A binder for this site on the bacterial urease accessory protein UreF has to meet two kinds of chemistry at once. The target's helices display aromatic and aliphatic side chains among polar and charged ones, and covering the first kind risks stripping water from the second. All structures and binding effects described here are computed predictions, and none comes from a laboratory measurement.

Target sequence: MNDSLFPIGGYSHSYGLETYIQKGIIHDAATAERYLKNKLRYTFLYTDLLAVRIAYDAAASKDLKKLDELEDILEASKVPKEIREASQKLGSRFVKTLMGMKSDWDTEIFHQYLEQRRGKSICHPCAYGVFCACENIEKAEALATFLYAQASAAVTNCVKTIPLSQSAGQKLLFSLYPIFEEILKLVESSGEELLCVSSPGFDLRSIQHEQLYSRLYMS

The starting design is a 66-residue minibinder that lays two helices against the site.

Starting sequence: DDDDDEEEKKKKSMKEFKFQLAMDVIKPLVKMIAKKGGGGDDEEVAKKIEKLFILLLILLFVILFD

The two are predicted to dock like this:
Amino acid sequence: MNDSLFPIGGYSHSYGLETYIQKGIIHDAATAERYLKNKLRYTFLYTDLLAVRIAYDAAASKDLKKLDELEDILEASKVPKEIREASQKLGSRFVKTLMGMKSDWDTEIFHQYLEQRRGKSICHPCAYGVFCACENIEKAEALATFLYAQASAAVTNCVKTIPLSQSAGQKLLFSLYPIFEEILKLVESSGEELLCVSSPGFDLRSIQHEQLYSRLYMS
Amino acid sequence: DDDDDEEEKKKKSMKEFKFQLAMDVIKPLVKMIAKKGGGGDDEEVAKKIEKLFILLLILLFVILFD
Repeated sequence: MNDSLFPIGGYSHSYGLETYIQKGIIHDAATAERYLKNKLRYTFLYTDLLAVRIAYDAAASKDLKKLDELEDILEASKVPKEIREASQKLGSRFVKTLMGMKSDWDTEIFHQYLEQRRGKSICHPCAYGVFCACENIEKAEALATFLYAQASAAVTNCVKTIPLSQSAGQKLLFSLYPIFEEILKLVESSGEELLCVSSPGFDLRSIQHEQLYSRLYMS
Repeated sequence: DDDDDEEEKKKKSMKEFKFQLAMDVIKPLVKMIAKKGGGGDDEEVAKKIEKLFILLLILLFVILFD
């Protein structure tokens, strides 16, 4: 249910891919590309991806209080309840998947983080960031891997819902690559005060893009 | 039934597409590791690639596959 409406663990605050498709605003690879570039650059970067970096750094410094505060901020900032719960389900699923595997990555900080969140929620970006720090995966590699995986998921959703051909989907994924270097540089240099601040900015850019899409659609 | 066969074929094709996209994103990630790994050859680079591959599979399992 939630996957069909909001296929990325992150999500748009005001509109979603499904809404734009129903309105005819997103209807082909070109409109999908513009939507995905803006969502990744202006929303995903300052929500899920920045959360990964903050969680990674907190876990690396064994700052359990920081991890708890980060989770509370993310829970409060994800406005639609269904979208918030979808991110939490992905977090729980990620942790369950890890626990079903070998335990050589199983460190004291990871268990303390899980125990601290007992009876509360765990969102996917935080759990992923903590795990990568515990596994000594380099931060840049952890951030890039998360970004590429989310982009792949977003493209897969576009192929299914617009729809697009699979070959158009592959081209779409490759067309996103040029902005990834910029996104990764920005996430490394962004302060924590930028966390989730872009939600109002994405709403403004969604309005601007809706006007642009309306001109393109009418043309 | 023909409808059952077509639906199963579409599900298989979508699974194959998801794995194709996963392979497409692995290349630049492996290139990033290989560029940095000139000083710590063979075993260290192989371990990093294995960890990254496992990490990507976990992410894709969580996000894309039920």

The p.Lys18Arg/p.Gln20Met/p.Ala22Trp/p.Val25Leu mutant is predicted to lose affinity relative to the starting design. In binder helix 1, Lys18 rests against target Thr156, whereas neither Arg18 nor Trp22 finds a lasting partner, and position 20 only grazes target Gln170 either way. Leu25 keeps target Leu173 but loses Tyr148. The larger side chains may seat the helix poorly, though no single swap can be blamed.

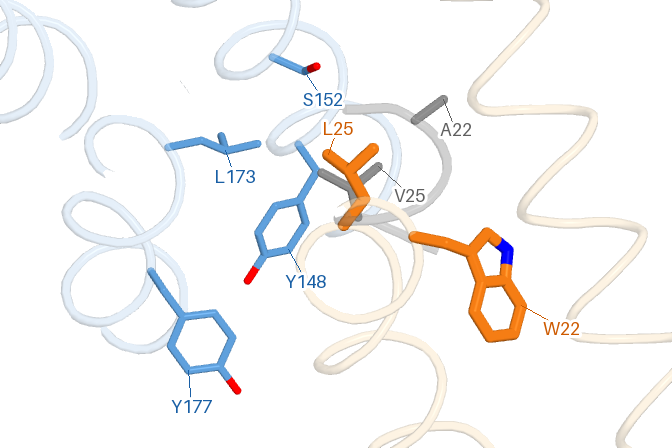
Binder swaps p.Val25Leu/p.Ala22Trp, with old side chains in gray, new ones in orange, and target Tyr148, Ser152, Leu173 and Tyr177 in blue. Here and below, any dashes link polar atoms that lie close in one sampled model; the text goes by what most predictions agree on, which may be fewer bonds.

With p.Leu55Gly on the binder, computed affinity falls far below that of the starting design. Leu55, in helix 2, nestles among target Tyr128, Phe131, Cys132 and Thr145, and the mutant cannot be placed reliably on the target. Glycine removes the hydrophobic side chain and tends to loosen helices, and either effect could account for the loss.

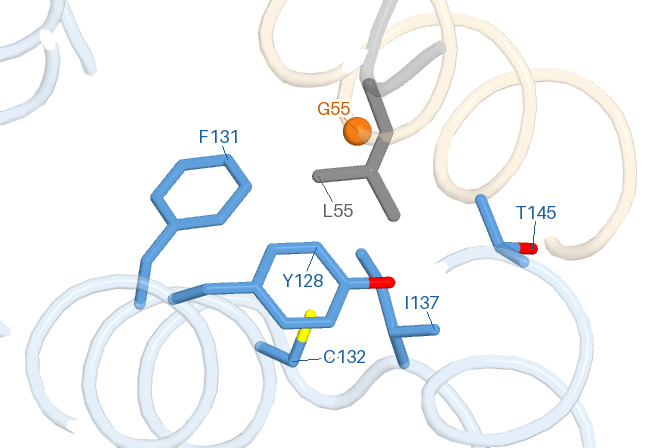
Binder swap p.Leu55Gly beside target Tyr128, Phe131, Cys132 and Thr145.

The p.Leu21Ala/p.Ile63Phe mutant shows essentially no predicted gain or loss and is set aside. Binder Ala21 gives up leucine's contacts with target Val155, Gln170 and Leu173 and makes a backbone hydrogen bond to Ser152. Near the end of helix 2, Phe63 keeps target His124 and Ala153 and adds Phe146, Ala149 and Gln150. A loss on one helix may offset a gain on the other.

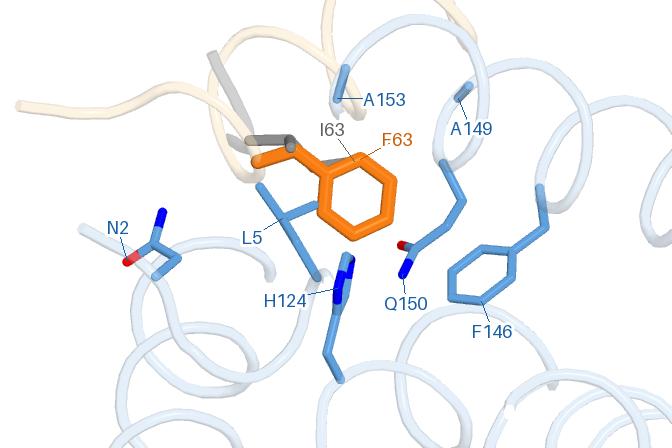
Binder swap p.Ile63Phe with target His124, Phe146, Ala149, Gln150 and Ala153.

Placed in the starting design, p.Ile63Leu favorably shifts modelled binding, making this the best design so far. Leucine retains target His124 and Ala153 while also reaching Leu90, Ala149 and Gln150. The two isomers are the same size, so branching farther from the backbone probably fits this pocket better. The gain comes even though binder Asp66 loses its salt bridge to target Arg93.

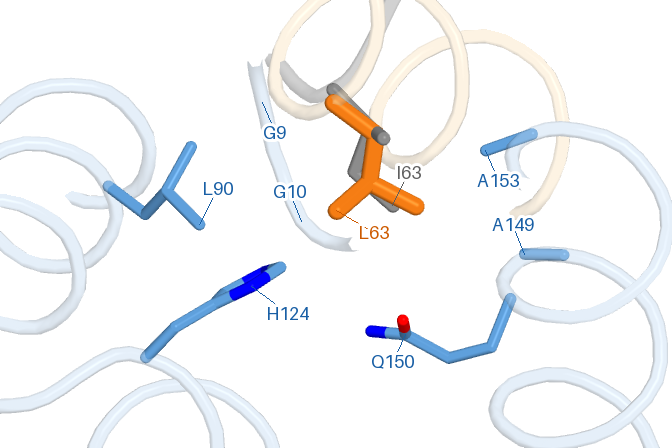
Binder swap p.Ile63Leu among target Leu90, His124, Ala149, Gln150 and Ala153.

In the modelled complex, p.Ser13Glu/p.Lys51Arg is an affinity-reducing change. Binder Lys51 forms a salt bridge with target Glu135 and hydrogen-bonds to its backbone. Arginine has the same charge but keeps only the contact with target Ile137. Binder position 13 still bonds to target Gln166, now through backbone. Losing the Glu135 pairing is a plausible cause, although the swaps are not separated.

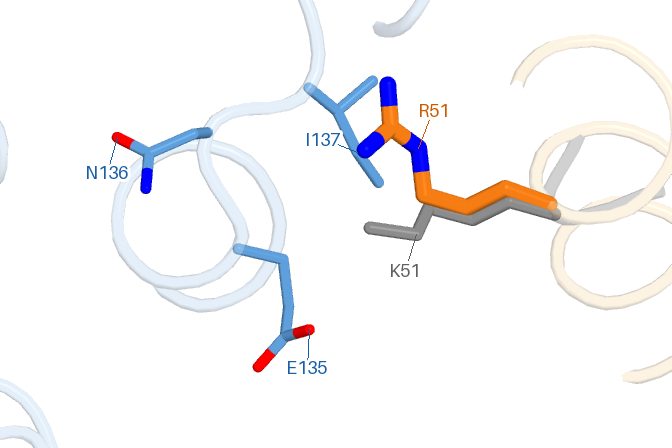
Binder swap p.Lys51Arg near target Glu135, Asn136 and Ile137.

Checked in silico, p.Ser13Glu/p.Pro28Ala/p.Lys51Arg/p.Ile58Met looks like a downgrade from the best design so far. Binder Met58 adds target Leu98 and Phe131 to isoleucine's partners, Phe94 and Met101, while Ala28 touches target Tyr148 and Tyr177 as proline does. Arg51 again lacks the bonds to target Glu135, and the wider hydrophobic contact apparently does not make up for the group's losses.

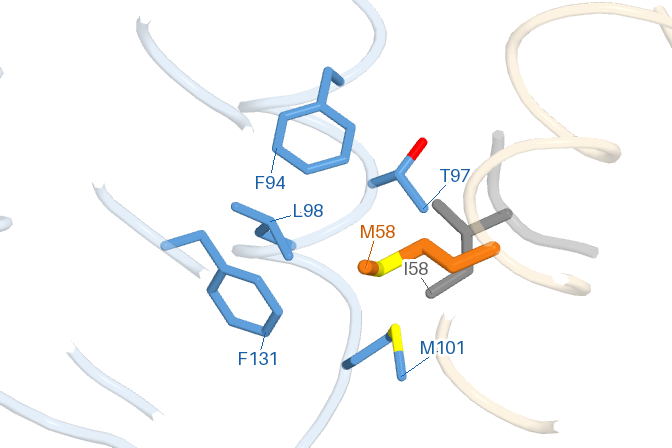
Binder swap p.Ile58Met with target Phe94, Leu98, Met101 and Phe131.

The p.Leu29Asn/p.Leu63Gln mutant is predicted to lose a great deal of affinity. Binder Leu29 lies against target Ala144, Thr145 and Tyr148, and Leu63 fills the pocket by target His124 and Ala149. The mutant yields no trustworthy arrangement from which to read contacts. Amides are costly to bury without hydrogen-bond partners, so the swaps may weaken a hydrophobic anchor on each helix.

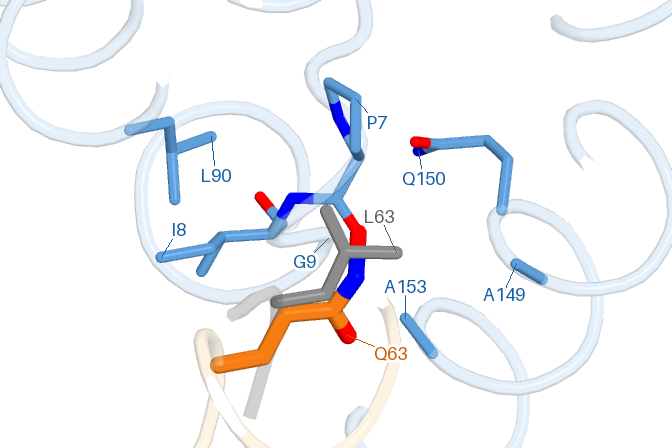
Binder swap p.Leu63Gln near target Leu90, Ala149, Gln150 and Ala153.

With p.Pro28Phe/p.Lys51Gln/p.Leu56Phe/p.Phe61Leu on the binder, computed affinity roughly matches the best design so far, which stays unchanged. Phe56 spreads from target Ala149 onto Tyr148 and Ser152, and Phe28 trades target Tyr177 for Ala144. Meanwhile Gln51 loses the bonds to target Glu135, and Leu61 only brushes target Thr97. Added aromatic contact may balance these losses.

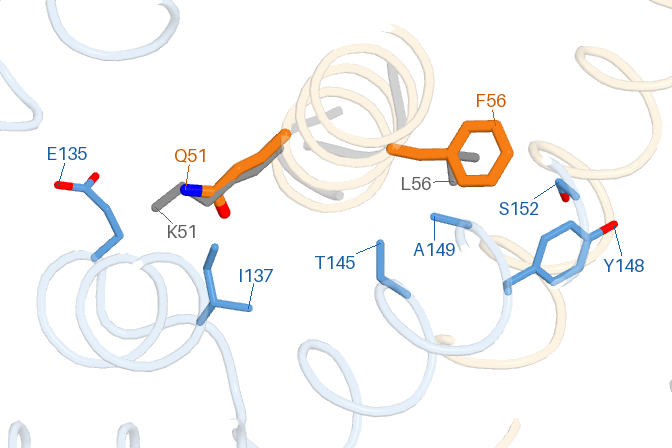
Binder swaps p.Leu56Phe/p.Lys51Gln with target Glu135, Ile137, Tyr148, Ala149 and Ser152.

The p.Val25His mutant is one to drop, as it is predicted to bind far worse. Binder Val25 sits among target Tyr148, Leu173 and Tyr177. Histidine keeps only Tyr148 and adds a hydrogen bond to target Ser152, while binder Met14, Phe17 and Leu21 all shed contacts. The bulky ring probably disturbs how helix 1 lies.

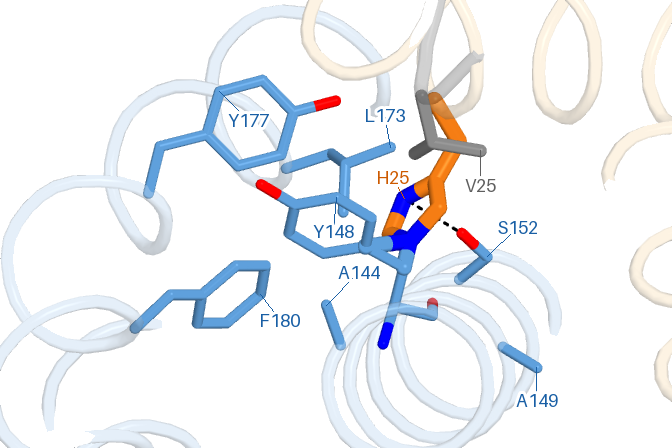
Binder swap p.Val25His among target Tyr148, Ser152, Leu173 and Tyr177.

Placed in the best design so far, p.Val25Thr leaves predicted binding about where it was and is not adopted. Threonine also keeps target Tyr148 and loses Leu173 and Tyr177, but the rest of the interface holds. Since it has nearly the shape of valine, size seems to matter more here than strict hydrophobicity.

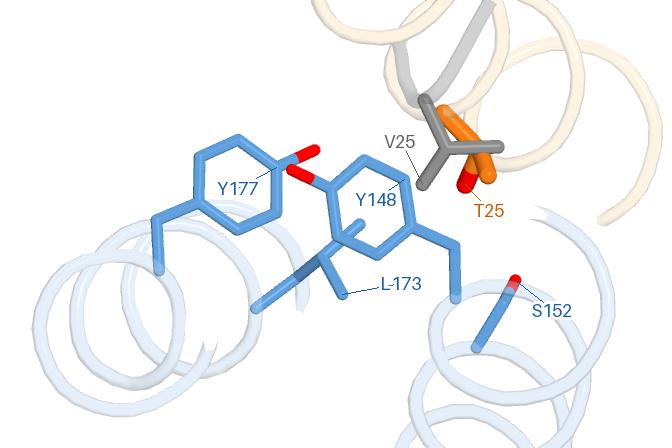
Binder swap p.Val25Thr among target Tyr148, Ser152, Leu173 and Tyr177.

For the computed complex, p.Ile33Lys is a strongly affinity-reducing change. Ile33, in binder helix 1, leans on target Glu141. Lysine might seem a natural partner for that acid, yet it makes no stable target contact, and binder Met14, Leu21 and Leu29 lose contacts too. The branched hydrophobic side chain may help hold the helix in place.

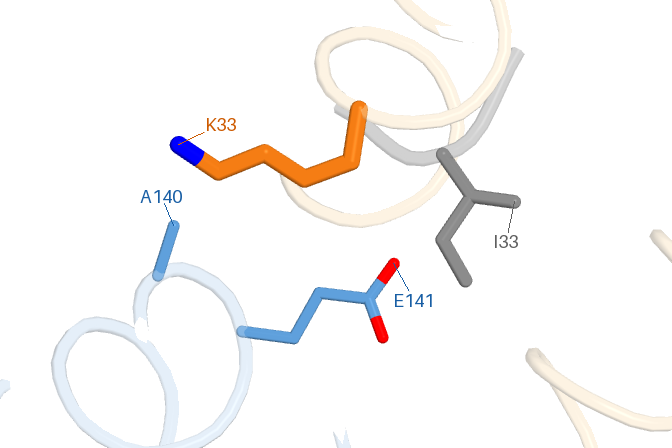
Binder swap p.Ile33Lys beside target Ala140 and Glu141.

In silico, p.Val62Met looks like a downgrade. Val62, in binder helix 2, touches target Leu90, Arg93 and Phe94 and makes a backbone hydrogen bond to Arg93. Methionine loses that bond and extends to target His124, which binder Leu63 no longer touches. The longer chain appears to crowd its neighbor.

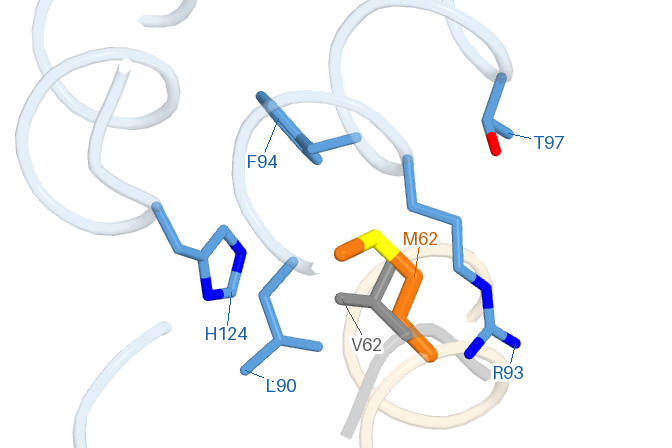
Binder swap p.Val62Met with target Leu90, Arg93, Phe94 and His124.

The p.Val62Gln mutant loses predicted affinity. Glutamine hydrogen-bonds to the backbone of target Arg93 and keeps Phe94 but leaves Leu90. As with methionine, binder Leu59 loses target Phe94 and binder Leu63 loses target Hiss124's ring. The same pattern from chemically different side chains suggests that length is the problem.

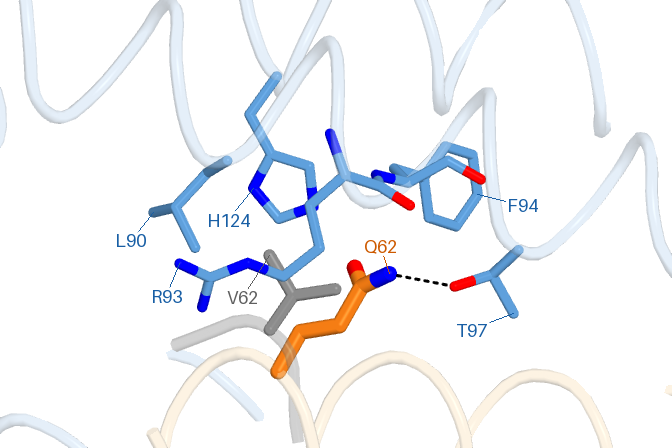
Binder swap p.Val62Gln with target Leu90, Arg93, Phe94 and His124.

With p.Leu21Glu/p.Lys36Glu/p.Lys51Met/p.Leu59Asn on the binder, modelled affinity drops far below the best design so far. The binder docks differently. Leu59 is surrounded by target Phe94, Tyr128, Thr145, Phe146 and Ala149, whereas Asn59 hydrogen-bonds around target Leu90, Arg93, Phe94 and His124. Glu21 merely skims target Tyr148, and the lysines' salt bridges to target Glu138 and Glu135 vanish. Hydrophobic and charge matching fail together, so their shares are unknown.

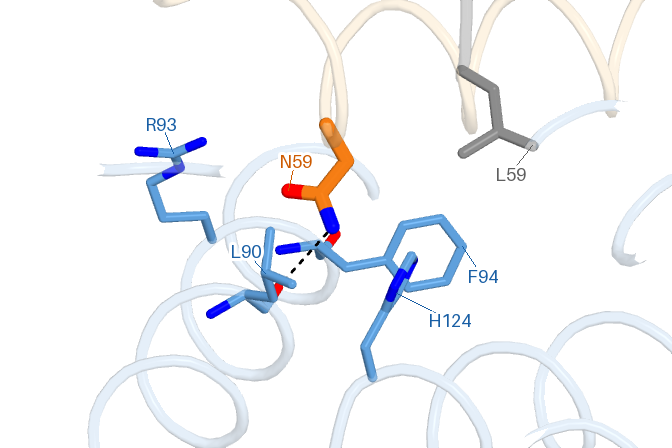
Binder swap p.Leu59Asn, with the old binder overlaid on the new pose, near target Leu90, Arg93, Phe94 and His124.

The p.Asp24Asn/p.Pro28Ala mutant is a keeper, predicted to bind better, and both swaps join Leu63 in the best design so far. The contacts do not explain the gain. Asn24 keeps a backbone hydrogen bond to target Tyr177 but loses Gln170 and Phe174, and Ala28 has the same partners as proline. Removing a proline may relax helix 1, and a neutral amide may be easier to bury, but neither swap is tested alone.

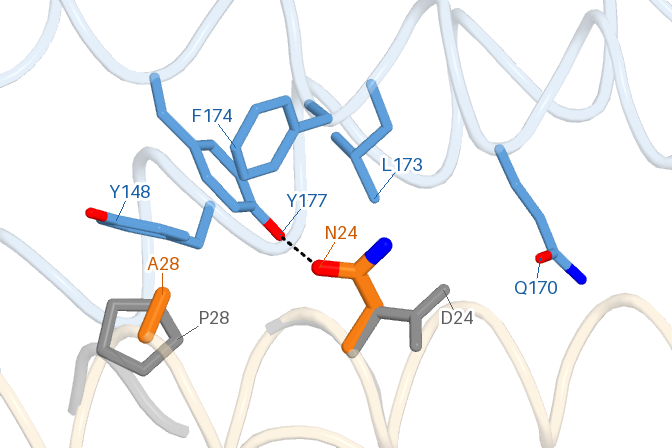
Binder swaps p.Asp24Asn/p.Pro28Ala with target Tyr148, Gln170, Phe174 and Tyr177.

Introduced into that design, p.Ile33Val/p.Lys51Tyr/p.Phe61Tyr/p.Leu63Trp shifts computed binding very unfavorably. Trp63 keeps target Ala153 and meets target Gly10 and Leu90, but forfeits target His13, His124, Ala149 and Gln150. Tyr51 loses target Glu135 and Ile137, Tyr61 hardly reaches target Thr97, and Val33 stays on target Glu141. An oversized indole and the missing salt bridge are both likely contributors.

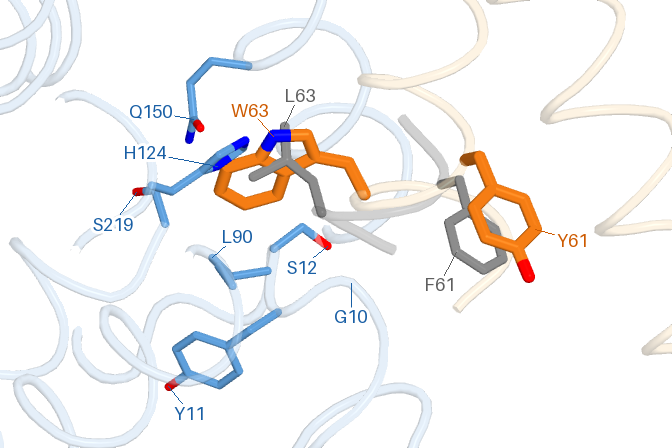
Binder swaps p.Leu63Trp/p.Phe61Tyr near target Gly10, Leu90, His124 and Gln150.

In the predicted complex, p.Ala28Trp/p.Leu52Ile/p.Ile58Leu/p.Leu63Ile is a sharply affinity-reducing change. Trp28 exchanges target Tyr148 for Phe174, Leu58 exchanges target Met101 for Thr97 and Leu98, and position 52 remains against target Glu141. Ile63 loses target His13 and Gln150. That reversal of an earlier favorable swap probably explains part of the decline.

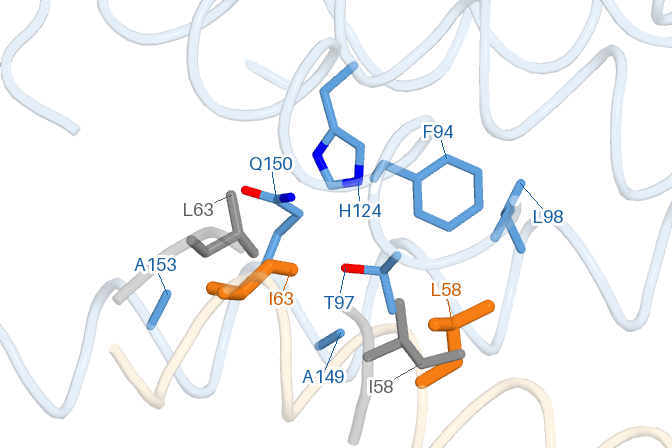
Binder swaps p.Leu63Ile/p.Ile58Leu with target Phe94, Thr97, Leu98, His124 and Gln150.

Checked in silico, p.Val25Thr/p.Leu29Phe/p.Met32Trp/p.Gly37Asn looks like an upgrade, and all four swaps are kept. Trp32 retains methionine's contacts with target Glu141 and Ala144, adds Tyr148 and Leu184, and hydrogen-bonds to Glu181. An indole, with its broad face and NH donor, plausibly suits this mixed patch. Phe29 keeps leucine's partners, Thr25 now bonds to target Ser152, and Asn37 bonds to target Glu141 where glycine has no partner. Thr25 is about neutral alone in an earlier background, so the gain probably involves the other swaps, whose shares remain unresolved.

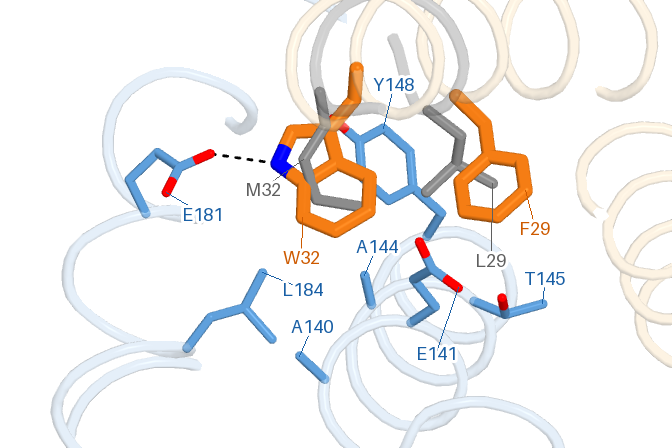
Binder swaps p.Met32Trp/p.Leu29Phe with target Glu141, Ala144, Tyr148, Glu181 and Leu184.

This mutant is the best design overall, with a confidently modelled interface and far better predicted binding than the start. It carries p.Asp24Asn/p.Val25Thr/p.Pro28Ala/p.Leu29Phe/p.Met32Trp/p.Gly37Asn/p.Ile63Leu.

Final sequence: DDDDDEEEKKKKSMKEFKFQLAMNTIKAFVKWIAKKNGGGDDEEVAKKIEKLFILLLILLFVLLFD

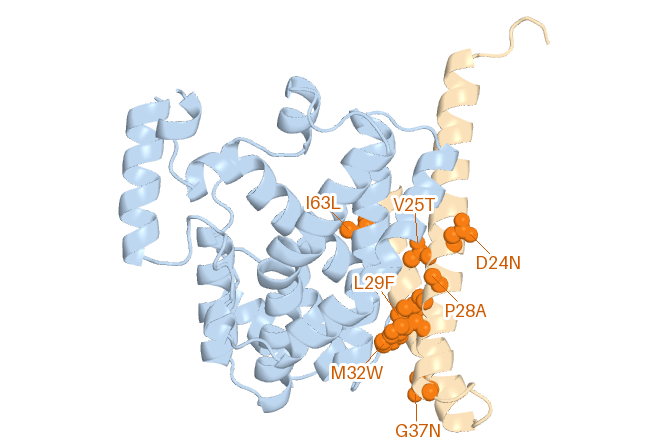
The whole final complex, with the target in pale blue, the binder in pale orange and side chains that differ from the start as orange spheres.

On binder helix 2, the predictions favor closely fitted aliphatic side chains: Leu55 and Leu59 against target Tyr128 and Thr145, a short Val62 by target Arg93 and Phe94, and Leu63 between target His124 and Ala153. At the acidic edge, they favor designs that keep binder Lys51 paired with target Glu135 and binder Lys36 and Lys48 paired with target Glu138.

On helix 1, the favored design holds Phe17 and Leu21 against target Val159 and Val155, a compact residue at 25 against target Tyr148, and isoleucine at 33. Asn24 with Ala28, and aromatic residues at 29 and 32 with Asn37, are supported only as groups. The predictions argue against glycine at 55, histidine at 25, lysine at 33, long side chains at 62, and combinations that make the buried leucines polar. Polar groups appear to serve best where they find a partner without displacing the hydrophobic contacts around them.